The target is a DUF2384 domain-containing protein from Bacillota.

Target sequence: MNNEELKHKIHSMASSTLTEEIYISPVGLLMKIGVLSAKDYEDWRCGRVPYLEKVCKANLRKLSFIMKELRAYALENQLKPSWTAYNRWGVKGKKIPLRFSKSGDALIEKAYATHYVANTANNVR

Starting nanobody, numbered sequentially along the chain: QWQLVESGGGLVQAGGSLRLSCTASGFTVSTHIMGWYRQTAGNEREWVAFILPDGGELYADSVEGRFTISRDNAKNTVYLQMNSLKPEDTAVYYCAAIRKRRGRPGFLAYWGQGTPVTVSS

Here is the predicted structure of the unmutated complex.
Amino acid sequence: MNNEELKHKIHSMASSTLTEEIYISPVGLLMKIGVLSAKDYEDWRCGRVPYLEKVCKANLRKLSFIMKELRAYALENQLKPSWTAYNRWGVKGKKIPLRFSKSGDALIEKAYATHYVANTANNVR
Amino acid sequence: QWQLVESGGGLVQAGGSLRLSCTASGFTVSTHIMGWYRQTAGNEREWVAFILPDGGELYADSVEGRFTISRDNAKNTVYLQMNSLKPEDTAVYYCAAIRKRRGRPGFLAYWGQGTPVTVSS
Repeated sequence: MNNEELKHKIHSMASSTLTEEIYISPVGLLMKIGVLSAKDYEDWRCGRVPYLEKVCKANLRKLSFIMKELRAYALENQLKPSWTAYNRWGVKGKKIPLRFSKSGDALIEKAYATHYVANTANNVR
Repeated sequence: QWQLVESGGGLVQAGGSLRLSCTASGFTVSTHIMGWYRQTAGNEREWVAFILPDGGELYADSVEGRFTISRDNAKNTVYLQMNSLKPEDTAVYYCAAIRKRRGRPGFLAYWGQGTPVTVSS
């Protein structure tokens, strides 16, 4: 899949996500586009895998492109960025943060943990 | 029938704190995105914070670092701890529950009655 086709897929899947959820997460997008399986996600959340990118079905250049395009989509659609912690499941007491990237670079880690929230209420109450 | 009841609003000086509560009935708060919006006269409701089913907390830029959303599943209640309040935080605060539409794209927001907060300078 070339970069133009991948860009369209990312924007389509992000738009589809917003019909079902009031926010988009990078991790959720990776699962929706088939880069991250539900099993590998669970293994990462339980601390069985040292970092998320290790189990993603894409090389680091492709993952960087996906994160960039999601951020571009969020800006175009006036979504609100919000960072939230990802902690290891199944640990009582102390919260143990999970690692996303091979490098551990703070900016890359923040990017993976940033959710994009719909600001306008699509409220049909 | 789903119902949300807010409480804890009031008058407070700038720099002060308030804790808002939202008690739900008819559904379980831990299985839904729960959150807070606020509204000033003549404006649309503005998103403030969400707590996700998995416990993740999301905040609007204007309140991050000052507000904390939390959940007590035993009481079926969501809280908004508001610290370092500013006059700009003056609004009616609404609790919201987000529900996926059955068999349709999109979602529904259920609202409480609102609780007014006034921050004086």

The structures and binding effects described here may be plausible, but all are computed and none is measured.

Problem: Is the nanobody's CDR2 pair Leu58→Thr and Tyr59→Leu an upgrade?

Solution: No, a predicted downgrade. Leu58 originally rests against target Ser82, Thr84, His115 and Val117, while the Tyr59 backbone hydrogen-bonds to target Ser82. The variant cannot be placed reliably, perhaps because smaller side chains support this patch less well. The starting design stays.

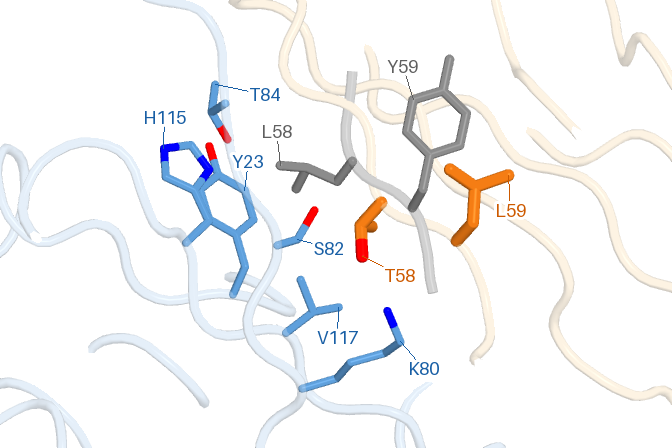
Leu58→Thr and Tyr59→Leu near target Ser82, Thr84 and His115, with old side chains gray, new ones orange and target residues blue. Each close-up shows one of several predicted models, with close polar atoms joined by dashes; the text counts only contacts that most of the models share.

Problem: If we introduce Glu57→Pro in CDR2 and Phe107→Arg in CDR3, should we expect the binder to improve?

Solution: Yes, improvement is expected, and both substitutions carry forward. Position 57 keeps its backbone hydrogen bond to target Thr84. Arg107 lies against target Glu21 and Ile22, as phenylalanine does, but adds a hydrogen bond to the target's Leu18 backbone. That bond may help, though neither substitution is tested alone.

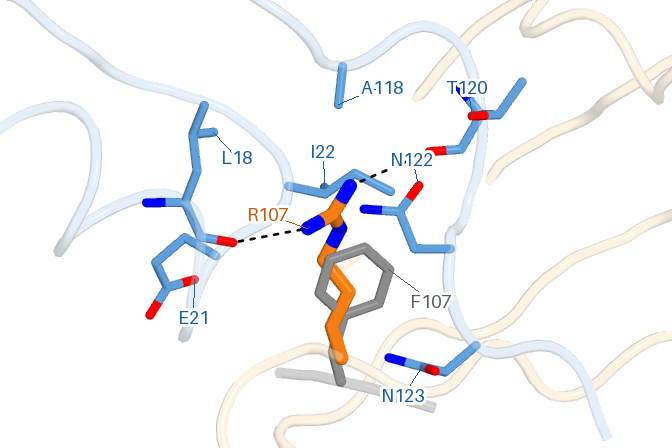
Phe107→Arg near target Leu18, Glu21 and Ile22.

Problem: Which direction does binding move with Leu58→Asp?

Solution: Sharply downward, in the prediction. Leucine's fit against target Ser82, Thr84 and His115 gives way to an uncertain placement. Burying a charge in this patch is probably costly.

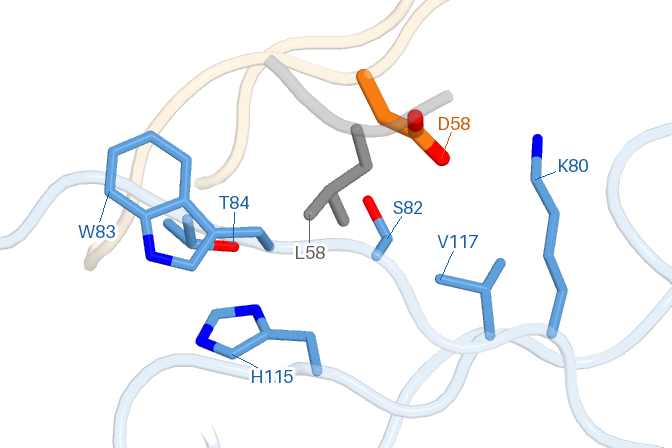
Leu58→Asp near target Ser82, Thr84 and His115.

Problem: Is Phe50→Val in CDR2 with Lys100→His in CDR3 an upgrade?

Solution: No, a large predicted downgrade. Phe50 covers target Ile22 and Val117, and Lys100 forms salt bridges with target Glu20 and Glu21. The variant has no dependable binding position. Reduced hydrophobic bulk, lost positive charge or both could be responsible.

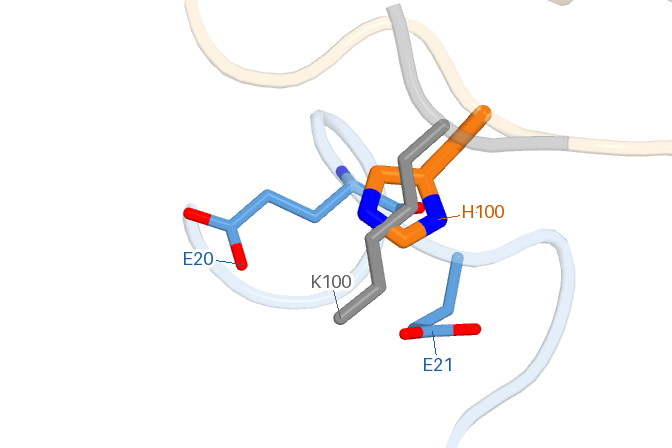
Lys100→His near target Glu20 and Glu21.

Problem: Should we expect Ile33→Thr in CDR1 to improve the binder?

Solution: Yes, a large improvement is expected, making this the best design so far. Isoleucine leans on target Tyr23, whereas threonine only grazes target Ile22 and Tyr23. Framework Tyr37 also gains contact with target Ala121. A smaller, more polar residue may let the nanobody settle better, but the contacts hardly explain so large a gain.

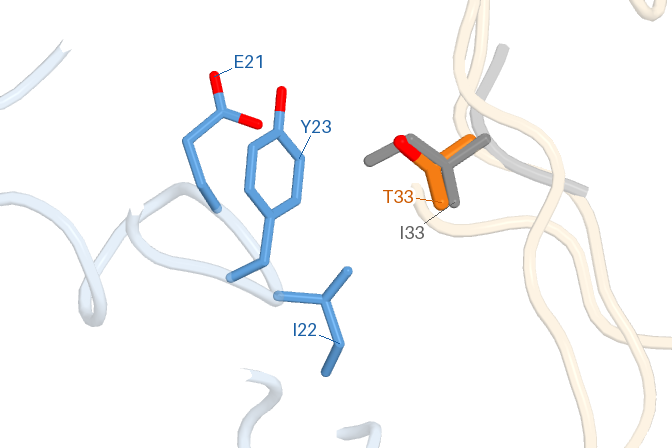
Ile33→Thr near target Glu21, Ile22 and Tyr23.

Problem: Which way does binding move with Phe50→Asp and, in CDR3, Leu108→Phe?

Solution: Steeply downward, as modelled. Phe50 sits on target Ile22 and Val117, while Leu108 just brushes target Val124. The variant's placement is unresolved. Aspartate seems ill suited to that hydrophobic surface, although the bulkier Phe108 may contribute.

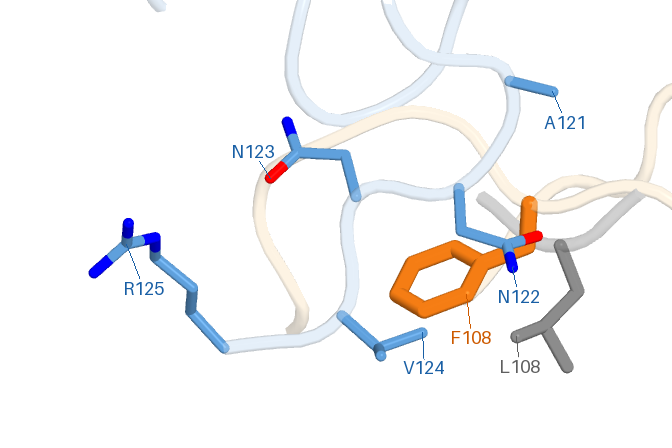
Leu108→Phe near target Asn123 and Val124, with the variant laid onto the earlier design's pose.

Problem: Is the CDR2 pair Leu52→Ser and Tyr59→Trp an upgrade?

Solution: No, a major downgrade is predicted. Leu52 contacts target Tyr23 and the Tyr59 backbone bonds to target Ser82, but no convincing complex emerges for the variant. Serine may be too small to cover the target's ring, or tryptophan too large for its site.

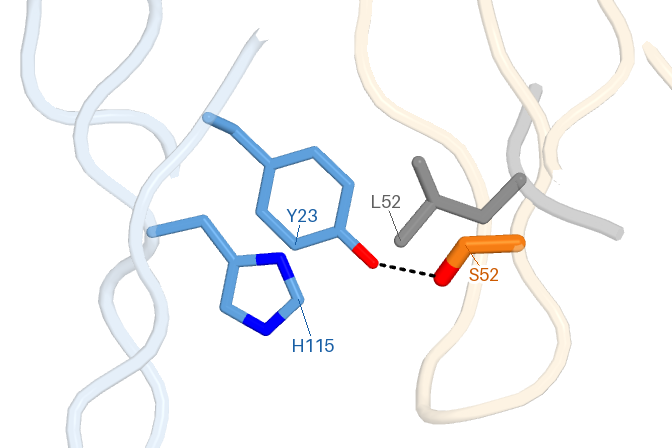
Leu52→Ser near target Tyr23 and His115.

Problem: If we introduce Leu52→Asn and Gly56→Glu in CDR2, should the binder improve?

Solution: No, expect a steep decline. Where glycine skims target Thr84, Glu56 gains a hydrogen bond to target Tyr41 and a salt bridge with target Arg45. However, Asn52 scarcely reaches target Tyr23, the nanobody shifts, and its Leu58 leaves target Ser82. The new polar bonds apparently cannot offset the disturbed packing.

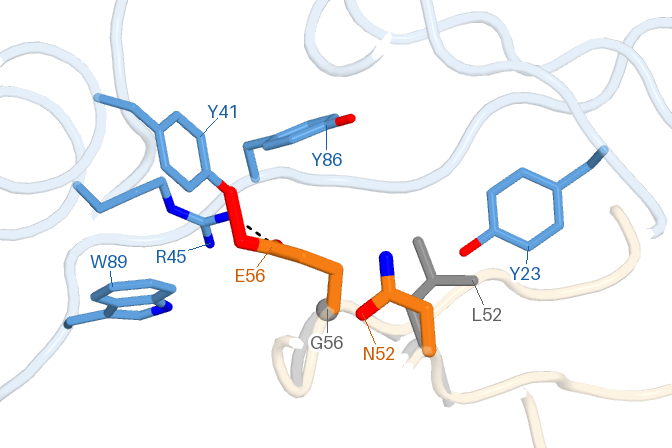
Gly56→Glu and Leu52→Asn near target Tyr23, Tyr41 and Arg45, with the old binder laid onto the new pose.

Problem: Which direction does binding take with Gly56→Phe and Arg107→Lys?

Solution: Far downward, by prediction. Phe56 adds packing against target Thr84, Tyr86 and His115. In the best design so far, however, Arg107 hydrogen-bonds to the target backbone at Leu18, Glu21, Thr120 and Asn122, while lysine bonds only to target Glu20 and Asn122. Losing arginine's branched hydrogen-bonding group may hurt, as may losing glycine's flexibility.

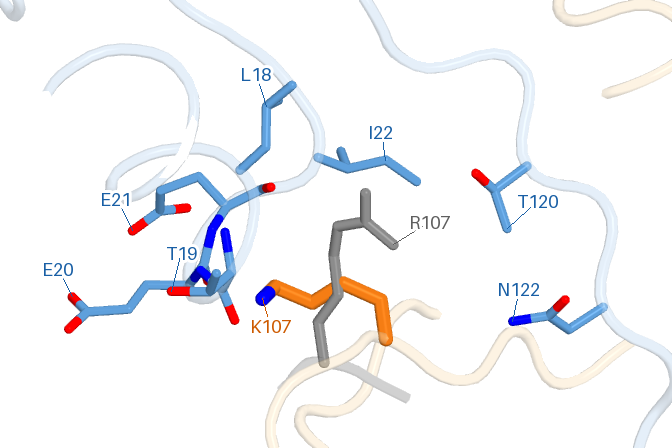
Arg107→Lys near target Leu18, Glu20, Glu21 and Asn122.

Problem: Is Lys100→Glu an upgrade?

Solution: No, a large computed downgrade. Lysine touches target Glu20 and forms a salt bridge with target Glu21, whereas glutamate makes no lasting contact, probably because like charges repel. The binder's Arg104 picks up the salt bridge, but its Gly106 loses a backbone bond to target Thr19.

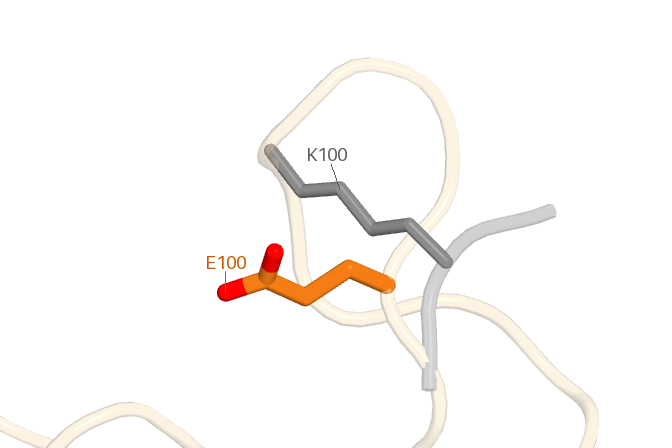
Lys100→Glu with the old binder laid onto the new pose and no target residue close enough to draw.

Problem: Should we expect improvement from Leu58→Val?

Solution: No, expect a severe decline. Leucine meets target Ser82, Thr84 and His115, while valine meets target Lys80, Ser82 and Val117 in a shifted complex. The backbone bond of binder Pro57 slips from target Thr84 to Ser82. Since threonine, aspartate and valine are all shorter than leucine, reach seems to matter here, and hydrophobicity alone appears insufficient.

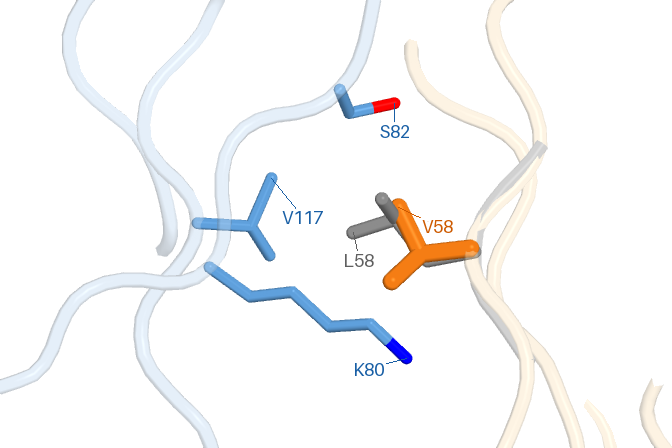
Leu58→Val near target Lys80, Ser82 and Val117, with the old binder laid onto the new pose.

Problem: Where does binding go with Arg101→Lys and Gly106→Ala in CDR3?

Solution: Downward, in the model. Position 101 loses its faint contact with target Val124, while Ala106 retains the backbone bond to target Thr19. Binder Tyr37 and Arg107 also lose packing against target Ala121 and Glu20, respectively. The added methyl group may nudge the loop, but the cause is unclear.

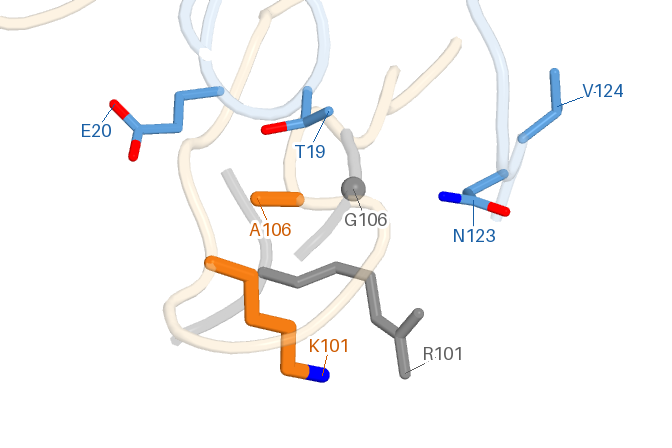
Gly106→Ala and Arg101→Lys near target Thr19 and Val124.

Problem: Is Pro57→Lys in CDR2 with Ala109→Leu in CDR3 an upgrade?

Solution: Yes, a predicted upgrade, and both substitutions are kept. Lys57 preserves the backbone bond to target Thr84. Leu109 retains alanine's contact with target Ala121, reaches target Ile22 and bonds through its backbone to target Asn123. Framework Tyr37 gains a hydrogen bond to the target's Thr120 backbone. Fuller hydrophobic packing is a plausible reason, though Lys57 may share the credit.

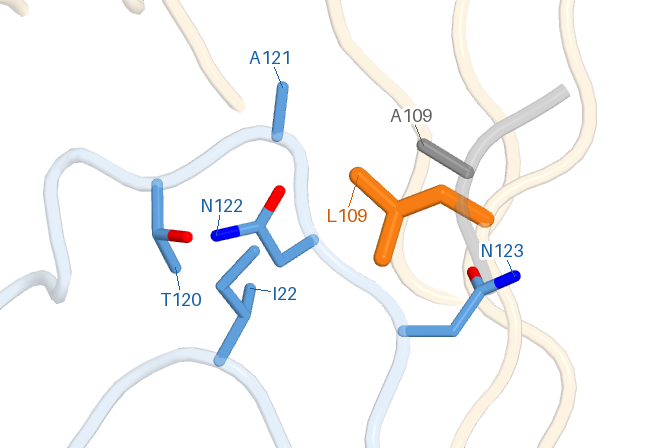
Ala109→Leu near target Ile22, Ala121 and Asn123.

Problem: If we introduce Gly55→Asp in CDR2 with Arg107→Tyr, should we expect improvement?

Solution: No, expect a decline. Position 55 makes no stable target contact either way. Tyr107 still lies along target Glu20, Glu21 and Ile22 but lacks arginine's bonds to the target backbone, which may explain the drop.

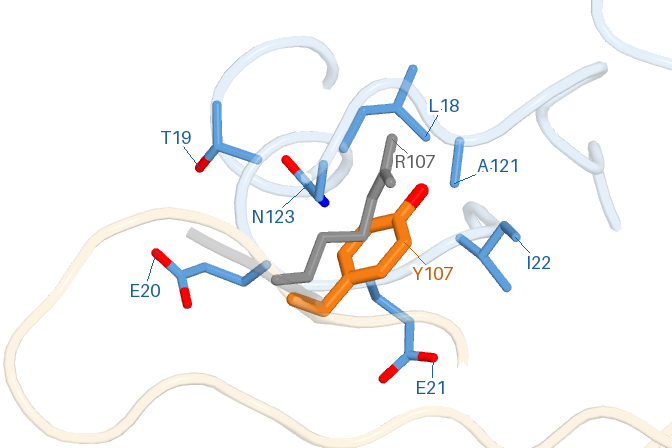
Arg107→Tyr near target Glu20, Glu21 and Ile22.

Problem: Which direction does binding move with Arg107→Ala?

Solution: Downward, as computed. Arginine bonds to the target backbone at Leu18, Glu21, Asn122 and Val124. Alanine offers only a backbone bond to target Thr19 and contact with target Glu20. This lone substitution suggests that arginine helps by bridging two target segments.

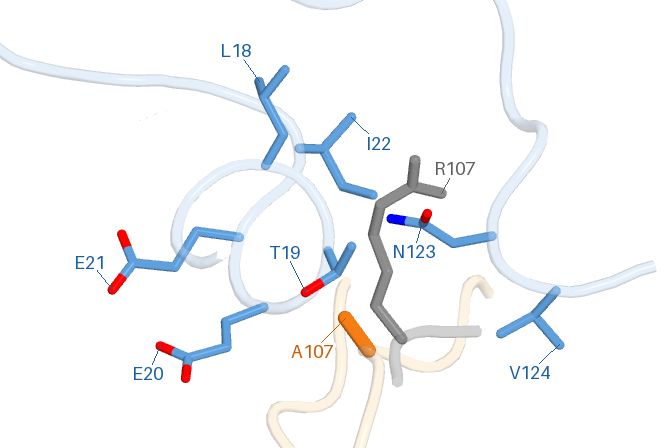
Arg107→Ala near target Leu18, Thr19 and Glu20.

Problem: Is Thr33→Tyr with Arg107→Tyr an upgrade?

Solution: No, a large downgrade is predicted. In the best design so far, Thr33 hydrogen-bonds to target Glu21 and Arg107 to the target backbone. This variant cannot be positioned with confidence. The earlier Tyr107 variant can, so crowding at position 33 is a reasonable suspicion.

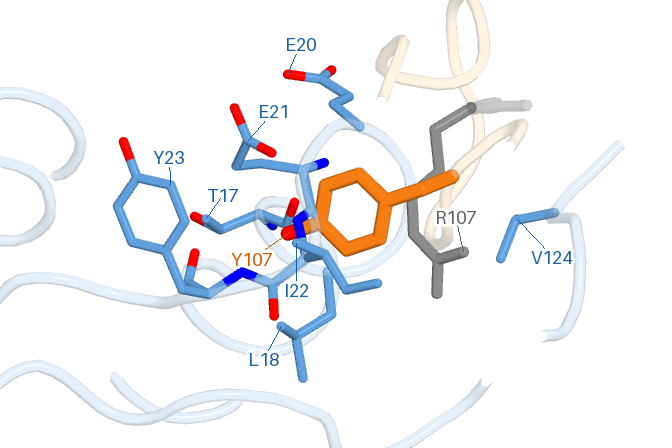
Arg107→Tyr near target Glu21 and Ile22, with the variant laid onto the earlier design's pose.

Problem: Should we expect Pro105→Tyr in CDR3 to improve the binder?

Solution: No, expect no meaningful change. Proline lightly touches target Thr19 and Arg125, and tyrosine only brushes the latter. This peripheral position seems to contribute little, and proline stays.

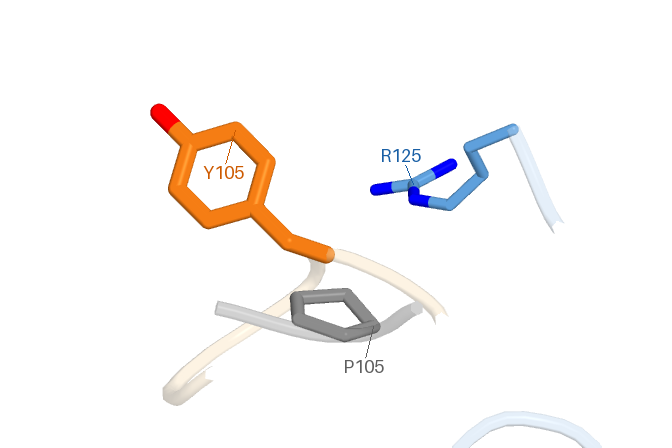
Pro105→Tyr near target Arg125.

The best design overall carries Ile33→Thr, Glu57→Lys (by way of proline), Phe107→Arg and Ala109→Leu. It is predicted to bind far better than the start, with a confidently modelled interface.

Final sequence: QWQLVESGGGLVQAGGSLRLSCTASGFTVSTHTMGWYRQTAGNEREWVAFILPDGGKLYADSVEGRFTISRDNAKNTVYLQMNSLKPEDTAVYYCAAIRKRRGRPGRLLYWGQGTPVTVSS

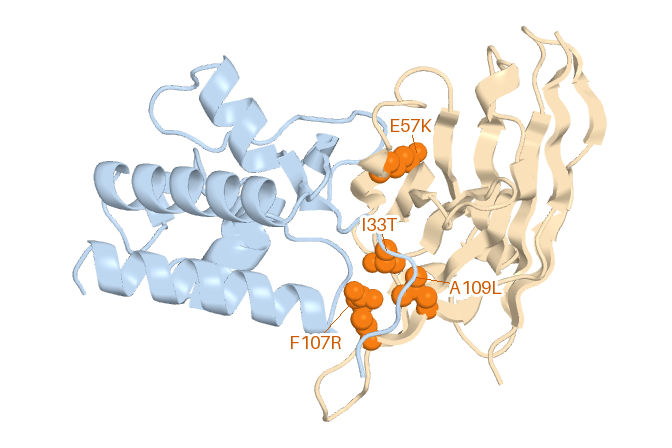
The final complex, with the target pale blue, the binder pale orange and side chains that differ from the start as orange spheres.

The predictions favor a binder that covers target Ile22, Tyr23 and Val117 with hydrophobic side chains, here Phe50, Leu52, Ile98 and Leu109. They favor leucine specifically at binder position 58, flanked by backbone bonds from positions 57 and 59 to target Thr84 and Ser82. Framework Tyr37, Trp47 and Trp111 extend the interface along the target from Val117 to Ala121.

Around this core, the preferred binder has a small polar residue at 33, a positive charge at 100 facing target Glu21, and arginine at 107 to engage the target backbone. The predictions argue against shortening Leu58 or making position 100 acidic. Less directly, because the evidence comes from paired substitutions, they also discourage bulk at 33 and small or polar residues at 50 and 52.